Designing a minibinder against a Chloroflexota SIS domain protein

A histidine, able both to pack and to hydrogen-bond, stands out among the leucines and isoleucines of a helical site on the target, an SIS domain-containing protein from Chloroflexota.

Target sequence: MGNGTRDKITQYISELGALLEKLPVDDIDRVVSLLEKTREGRGQVFIIGNGGSAATASHFACDLAKGAISEGKQRIKAFALTDNVHLLTAWANDTSYDMVFAEQINNYVEPGDVVIAISGSGNSPNVLNGITVAREKGATTVGLIGFSGGKLKELVDIHVIAPIDNMEQAEDMHLLFEHIITACLRESE

Starting binder sequence: SSEFIKDAIRRYLNKLEYAVRKYEESDDDDSDEEFAEDIEDAYDFFIDDMAKAMRKYRKEKKEEEES

Co-folded model of the target and the binder:
Amino acid sequence: MGNGTRDKITQYISELGALLEKLPVDDIDRVVSLLEKTREGRGQVFIIGNGGSAATASHFACDLAKGAISEGKQRIKAFALTDNVHLLTAWANDTSYDMVFAEQINNYVEPGDVVIAISGSGNSPNVLNGITVAREKGATTVGLIGFSGGKLKELVDIHVIAPIDNMEQAEDMHLLFEHIITACLRESE
Amino acid sequence: SSEFIKDAIRRYLNKLEYAVRKYEESDDDDSDEEFAEDIEDAYDFFIDDMAKAMRKYRKEKKEEEES
């Protein structure tokens, strides 16, 4: 195999193997169980994140709303608070970017709902503020986090940590988590 | 992690290794497209395989808790 592209592919596969062996399966199971209960109770699921994690939040909302459809089960009311650009810019302009998720959570979240934060570092202020308000509203809070979990790890009810000191690999693992969670919900018994 | 989870991961890594080896040994015009399809198929298989492995793991945990 050549040094350039093929060496990078081989190294990526090796690193993938090491990451996959460290999957936090019990934490993933806790999220699946939470979402099964939320689905049964007709609760809402709201998802937040920045940058690449905003794209993942939108993707996860789609996967939960459509991909997790299972015969004989309620449909999941899933929404990404990254999707309404008008609310994002309005709150960023009128308050600060630190409040763009918290302010939307004030509108929508009720007891019995779930708020999922996706954050590589676990330290983004708008995510932390969103989770703080979500807890005040009586939601169960979940963090898909990287590195050592940051401040978010200590704030959420359930954390799923990709224990990786590489941001891109943490983001890849978060997408993997949401695919596994969705597939588990689709095949739930 | 349970053996069900480890086996699902091992199967996926084997599929990735096979796709890479096949790509390395091919120089025809379709090899790039075939490689992309092989990677996509391996991933889709893995997600379904992992969901099944998780179901078995979750059942095993429940039985231990109830005993």
């Amino acid at each position: 195999m050549g040094n350039g592209t093929r060496d990078k592919i081989t190294q990526y596969i090796s690193e993938l193997g090491a990451l996959l062996e460290k999957l936090p399966v019990d934490d993933i199971d806790r999220v699946v169980s939470l979402l099964e209960k939320t689905r049964e109770g007709r609760g809402q699921v709201f998802i937040i994140g920045n940058g690449g994690s905003a794209a993942t939040a939108s993707h996860f909302a789609c996967d939960l709303a459509k991909g997790a459809i299972s015969e004989g089960k309620q449909r999941i009311k899933a929404f990404a608070l990254t999707d309404n650009v008008h609310l994002l810019t309005a709150w960023a302009n009128d308050t600060s970017y630190d409040m763009v998720f918290a302010e939307q959570i004030n509108n929508y979240v009720e007891p019995g709902d779930v708020v999922i934060a996706i954050s590589g570092s676990g330290n983004s202020p708008n995510v932390l503020n969103g989770i703080t308000v979500a807890r005040e509203k009586g939601a169960t809070t979940v963090g898909l986090i990287g590195f050592s979990g940051g401040k978010l790890k200590e704030l959420v009810d359930i954390h799923v940590i990709a224990p990786i000191d590489n941001m891109e690999q943490a983001e890849d693992m978060h997408l993997l988590f949401e695919h596994i969670i969705t597939a588990c919900l689709r095949e739930s018994e | 992690s349970s053996e069900f989870i480890k086996d699902a991961i091992r199967r996926y890594l084997n599929k990735l290794e096979y796709a890479v080896r096949k790509y390395e040994e091919s120089d025809d015009d379709d090899s790039d497209e075939e490689f992309a399809e092989d990677i996509e198929d391996a991933y889709d298989f893995f997600i379904d395989d992992m969901a099944k492995a998780m179901r078995k793991y979750r059942k095993e945990k429940k039985e231990e808790e109830e005993s």

The binder's first helix runs along target R6, I13, G17, L20 and V25. Its second covers that histidine, H179, and nearby I180, A183 and C184, with salt bridges around the edge. Below, residues belong to the binder unless marked as the target's. All structures and changes in binding are computed, not measured.

1. How would Y12K change the binder's engagement with the target? Result: It greatly weakens predicted engagement compared with the starting design. Y12 in helix 1 rests against target L20, and with lysine there is no reliable pose. A charged side chain is probably a poor cover for that leucine.

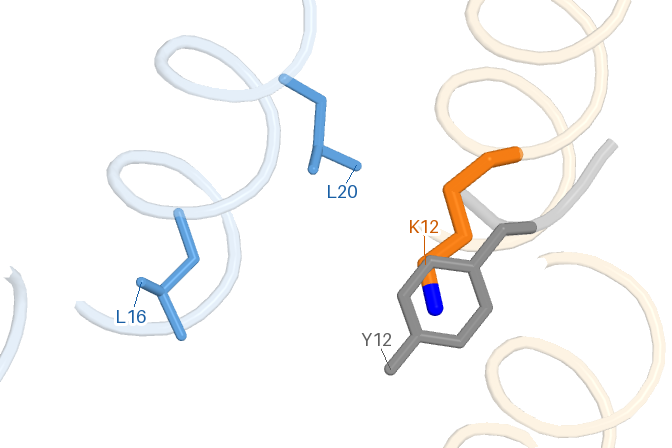
Y12K beside target L16 and L20, with the old side chain gray, the new one orange and target residues blue. Only one of the repeated predictions is pictured each time, with dashes for its possible hydrogen bonds; the description keeps to bonds found in a majority of the models.

2. What's the verdict on Y43L? Result: Unfavourable, with weaker predicted binding. Y43 in helix 2 lies against target L176 and H179 and hydrogen-bonds to the histidine. Leucine keeps no steady contact, presumably because it lacks both the reach and the hydroxyl.

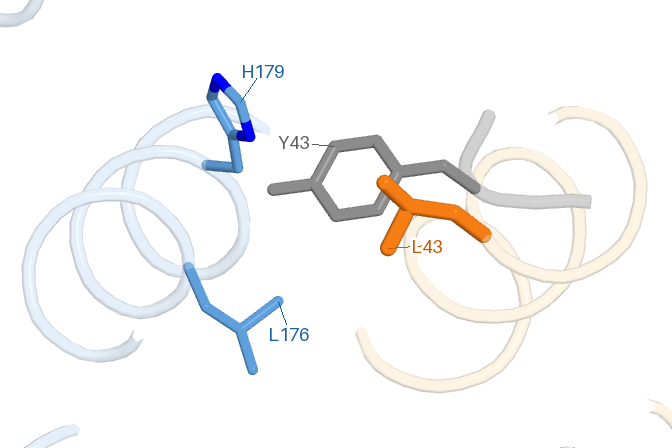
Y43L with target L176 and H179.

3. Does L13I strengthen how the binder holds onto the target? Result: Yes, modelled binding is stronger. At this helix 1 position, leucine touches only target G17, while isoleucine also meets target I13 and L16. Branching nearer the backbone seems to suit the surface around the glycine. L13I is carried forward.

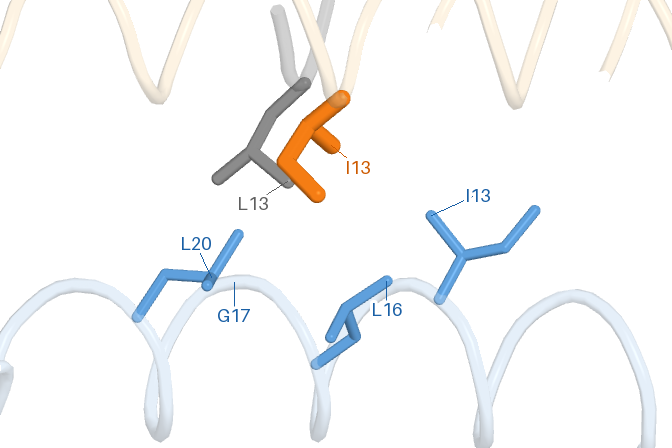
L13I with target I13, L16, G17 and L20.

4. How does the E3Q, E34K, E63K variant stack up against the running best? Result: Far behind it in predicted binding. None of these positions holds a target contact before or after. Contacts shift elsewhere, with F46 leaving target L20. The more positive overall charge may matter, but the contacts offer no direct explanation.

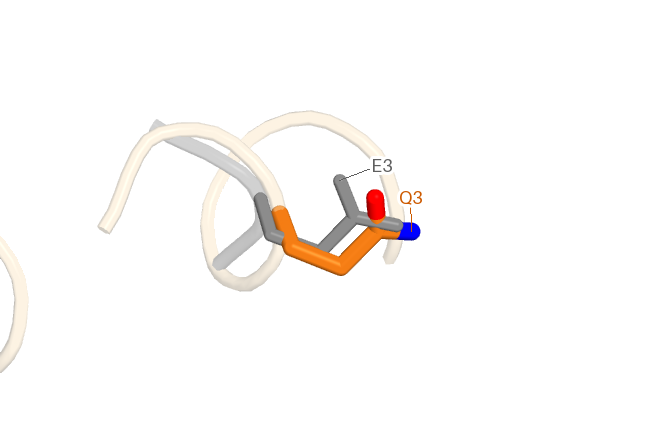
E3Q, with the old binder laid onto the new pose and no target residue near enough to draw.

5. Are I5V, Y43I and A51K together likely to harm binding? Result: Yes, they are predicted to be very harmful. Beforehand, I5 touches target V25, Y43 bonds to target H179, and A51 sits against target A183 and C184. The variant cannot be placed reliably. Losing the tyrosine and crowding the alanine's site may both contribute.

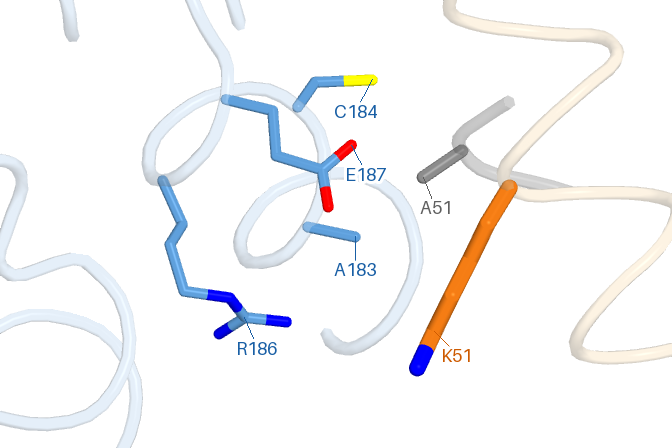
A51K with target A183, C184, R186 and E187.

6. Is the I5L, E24M, K61H variant an improvement over the running best? Result: No, it's a large step backward in computed binding. L5 still touches target V25, but M24 trades a salt bridge with target R6 for packing against target T10, and H61 loses the bridge to target D26. The lost charge pairs are plausible causes.

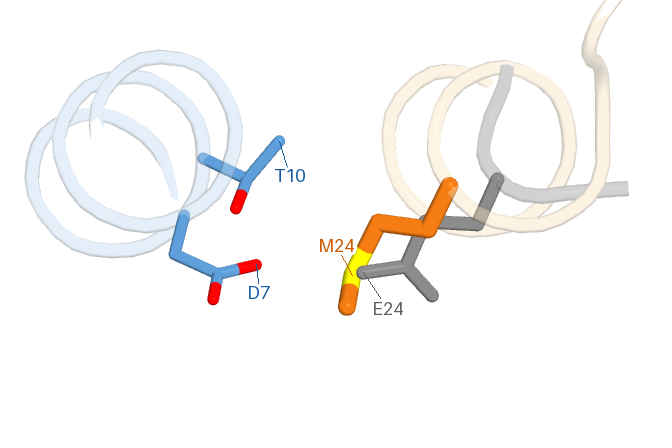
E24M with target D7 and T10, the old binder laid onto the new pose.

7. How would M50F, A51S and Y57W change engagement with the target? Result: They weaken it in the model. Along helix 2, F50 keeps target I180 and adds target L23, while S51 loses target C184. W57 spreads over target V25, D26 and D29 but lacks tyrosine's hydrogen bond to target D26. Broader packing apparently fails to offset the losses.

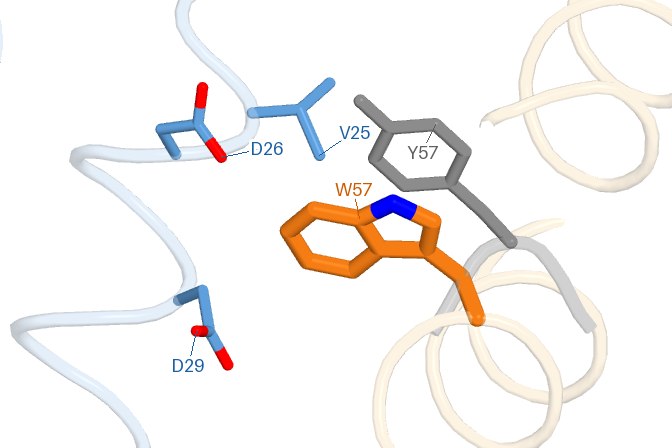
Y57W with target V25, D26 and D29.

8. What's the verdict on R10K, E24F and M54I? Result: Favourable, as predicted binding improves. F24 in helix 1 lies against target R6 and I9, while E25 takes over the salt bridge to that arginine. I54 in helix 2 keeps target V25, D29 and C184 but loses target I28, and position 10 stays out of contact. Adding packing while retaining a charge pair may explain the gain, though no mutation is tested alone. All three are carried forward.

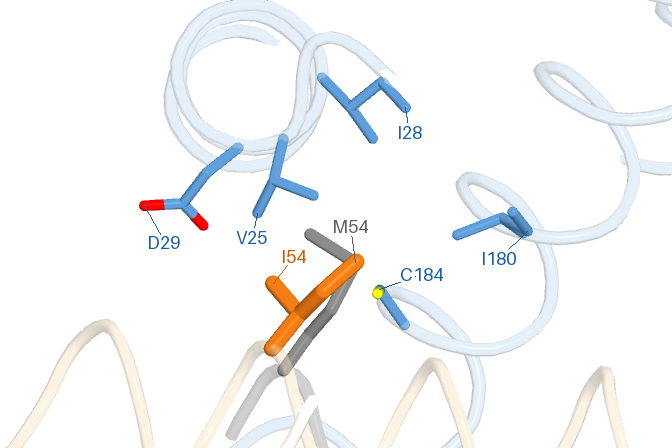
M54I with target V25, I28, D29, I180 and C184.

9. Does L16V strengthen the binder's hold? Result: No, modelled binding gets weaker. Both side chains touch target I13 from helix 1. Elsewhere, E25 loses its bridge to target R6 and R55 gains one to target E189. Valine may fill the space less well, but the contacts leave the cause unclear.

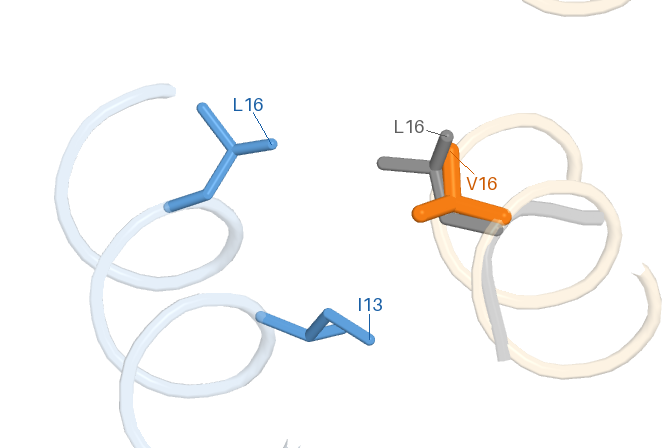
L16V with target I13 and L16.

10. How does the N14A, Y23A, R55K variant stack up against the running best? Result: Roughly level in predicted binding, and it is not kept. Positions 14 and 23 have no steady contact either way. K55 swaps arginine's hydrogen bond to the target E187 backbone for one to the target C184 backbone and a bridge to target E36, perhaps an even trade.

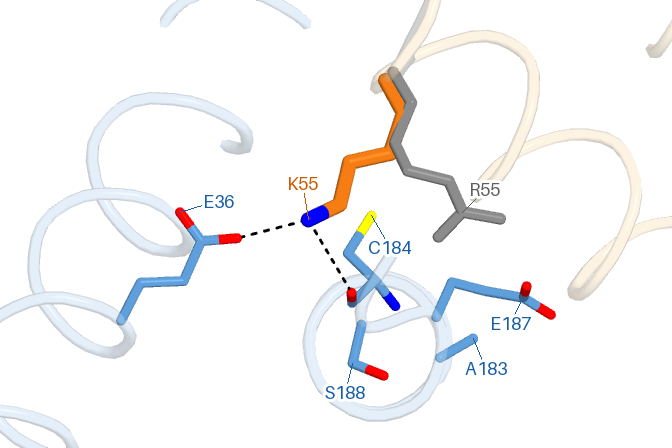
R55K with target E36, C184 and E187.

11. Are E17K, M50E and Y57F likely to harm binding? Result: Yes, the predicted harm is large. In the running best, E17 grazes target I13, M50 covers target I180, and Y57 hydrogen-bonds to target D26. The variant has no dependable pose. A charge against the hydrophobic target I180 is a likely problem, possibly compounded by the missing hydroxyl.

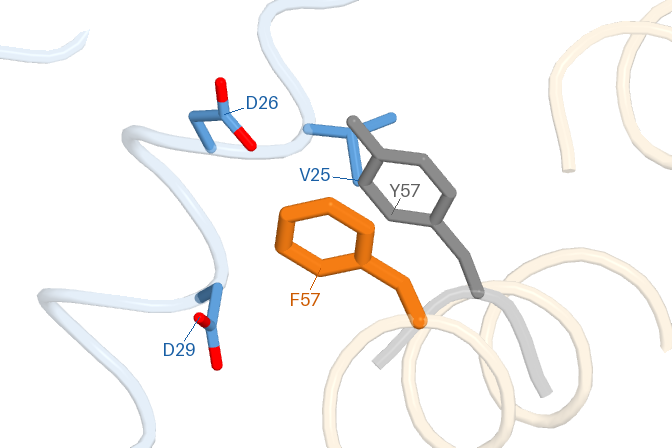
Y57F with target V25, D26 and D29.

12. Is the I9D variant an improvement over the running best? Result: No, computed binding falls sharply. I9 in helix 1 meets target L20 and E21. Aspartate retains only the leucine, and the distant salt bridges from D48 and K61 disappear. A carboxylate probably sits poorly between a hydrophobic side chain and another acid.

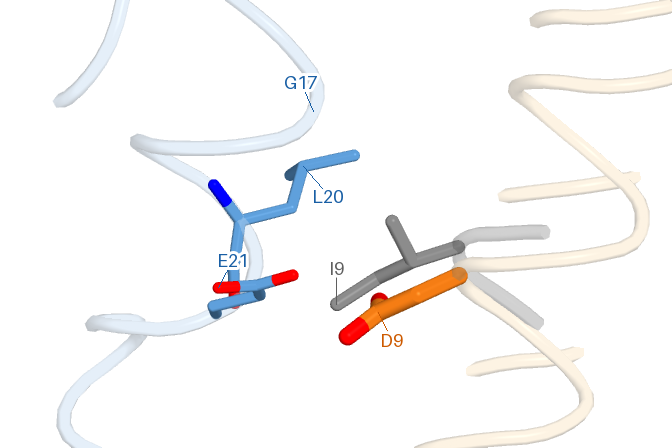
I9D with target G17, L20 and E21.

13. How would F24D, E25K and A51E change engagement? Result: They are predicted to weaken it greatly. D24 bridges to target R6 but gives up target I9, and K25 loses its bridge to that arginine. E51 keeps alanine's contacts and reaches target E187, where like charges may repel, while D48 loses its bridge to target R186.

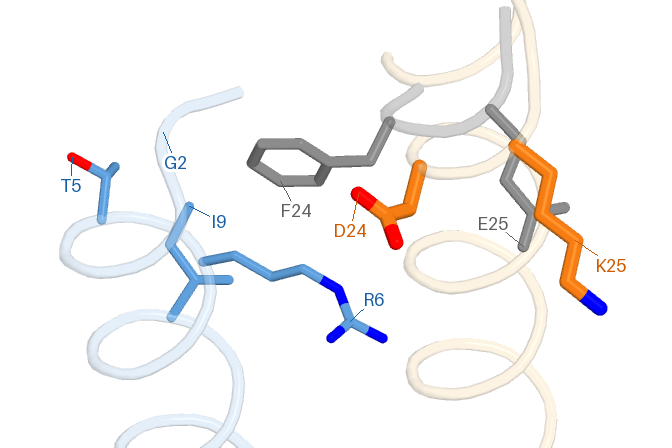
F24D and E25K with target G2, T5, R6 and I9.

14. What's the verdict on E17N, E25N and K52R? Result: Neutral, with predicted binding about the same, so the running best stays. Position 17 still only brushes target I13. N25 loses the salt bridge to target R6, while R52, previously without a partner, forms one with target E187. The two effects may cancel.

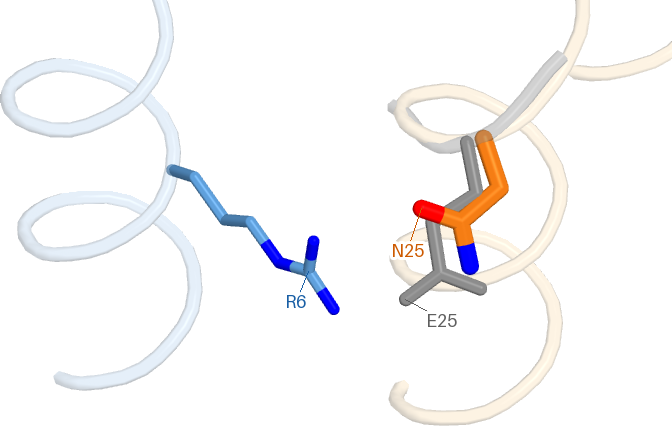
E25N with target R6.

15. Do I9F, F46W and I47V strengthen the binder's hold? Result: No, modelled binding gets much weaker. I9 and F46 meet target L20 from different helices, and I47 touches target H179 and I180. No convincing pose emerges after the mutations, perhaps because larger rings crowd the leucine.

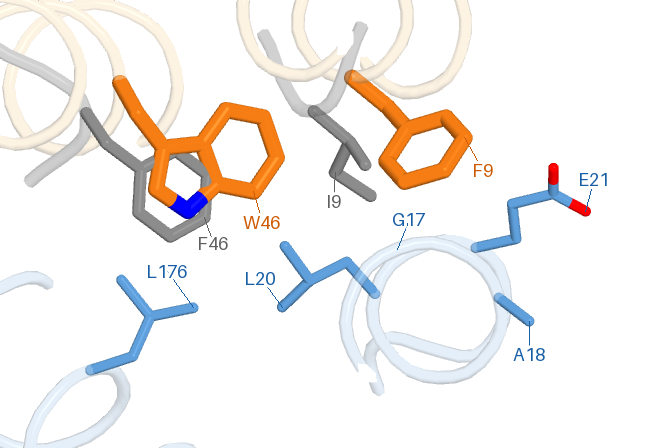
I9F and F46W with target G17, L20, E21 and L176.

16. How does the F24L, F46Y, D48G variant stack up against the running best? Result: Far behind it in computed binding. L24 keeps target R6 but loses target I9, Y46 touches target L176 as well as L20, and G48 drops the bridge to target R186. Glycine may also loosen helix 2, though the effects cannot be separated.

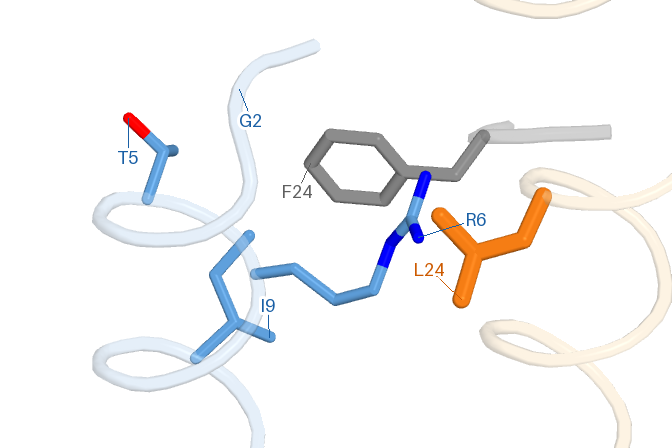
F24L with target G2, T5, R6 and I9.

17. Are L16V, E17L and F46I likely to harm binding? Result: Yes, severely, according to the prediction. Beforehand, L16 and, faintly, E17 touch target I13, while F46 rests on target L20. Afterwards the binder's placement is uncertain. L16V is unfavourable alone, and removing the F46 ring may add to the cost.

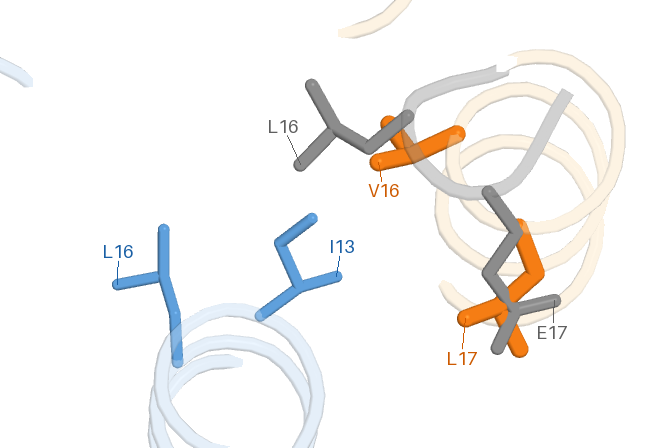
L16V and E17L with target I13 and L16.

18. Is the I9H variant an improvement over the running best? Result: No, it's a major step backward in predicted binding. Isoleucine fits against target L20 and E21, whereas histidine yields no trustworthy pose. As with aspartate, a polar side chain seems ill suited here.

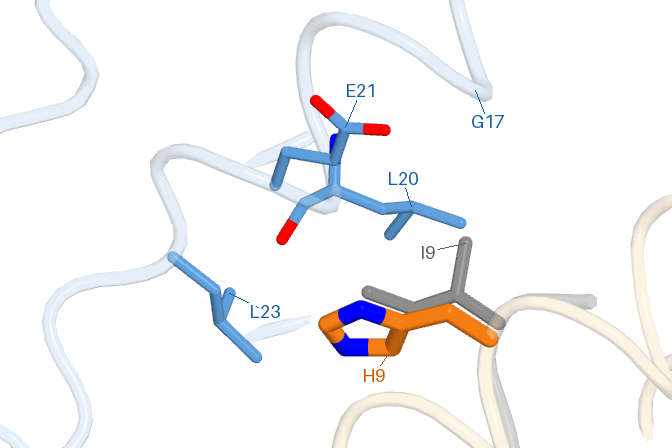
I9H with target G17, L20, E21 and L23.

The overall best is variant 8, carrying R10K, L13I, E24F and M54I. It is predicted to bind better than the start, with a confidently modelled interface.

Final binder sequence: SSEFIKDAIKRYINKLEYAVRKYFESDDDDSDEEFAEDIEDAYDFFIDDMAKAIRKYRKEKKEEEES

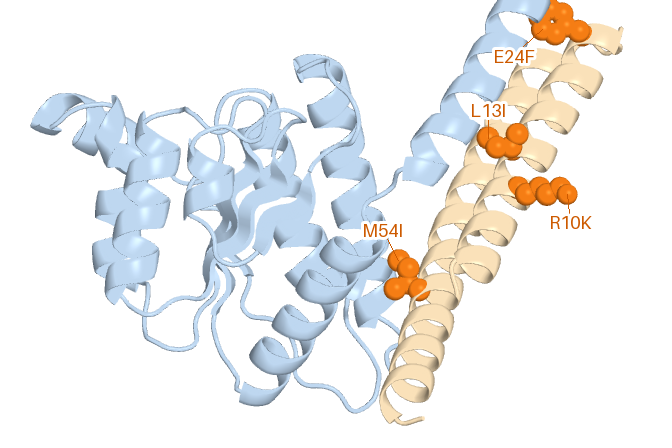
The final complex, with the target pale blue, the binder pale orange and side chains that differ from the start as orange spheres.

The predictions favour a hydrophobic face on helix 1 along target I13, L16, G17 and L20. Single mutations support I9, Y12, I13 and L16 on the binder, and shape matters as well as greasiness. On helix 2, they support Y43, which both packs against and hydrogen-bonds to target H179.

Less directly, combined mutations point to an aromatic F24 beside target R6 and I9, nonpolar F46, I47, M50 and I54, and a small A51. Around the edge, D48 pairs with target R186, while Y57, R58 and K61 meet the target's acidic patch of D26, D29 and E36. Positions 25 and 55 appear more forgiving. The predictions argue against putting charged or polar groups in the hydrophobic face, enlarging the side chains around target L20 together, and assuming that charge changes away from the interface are free.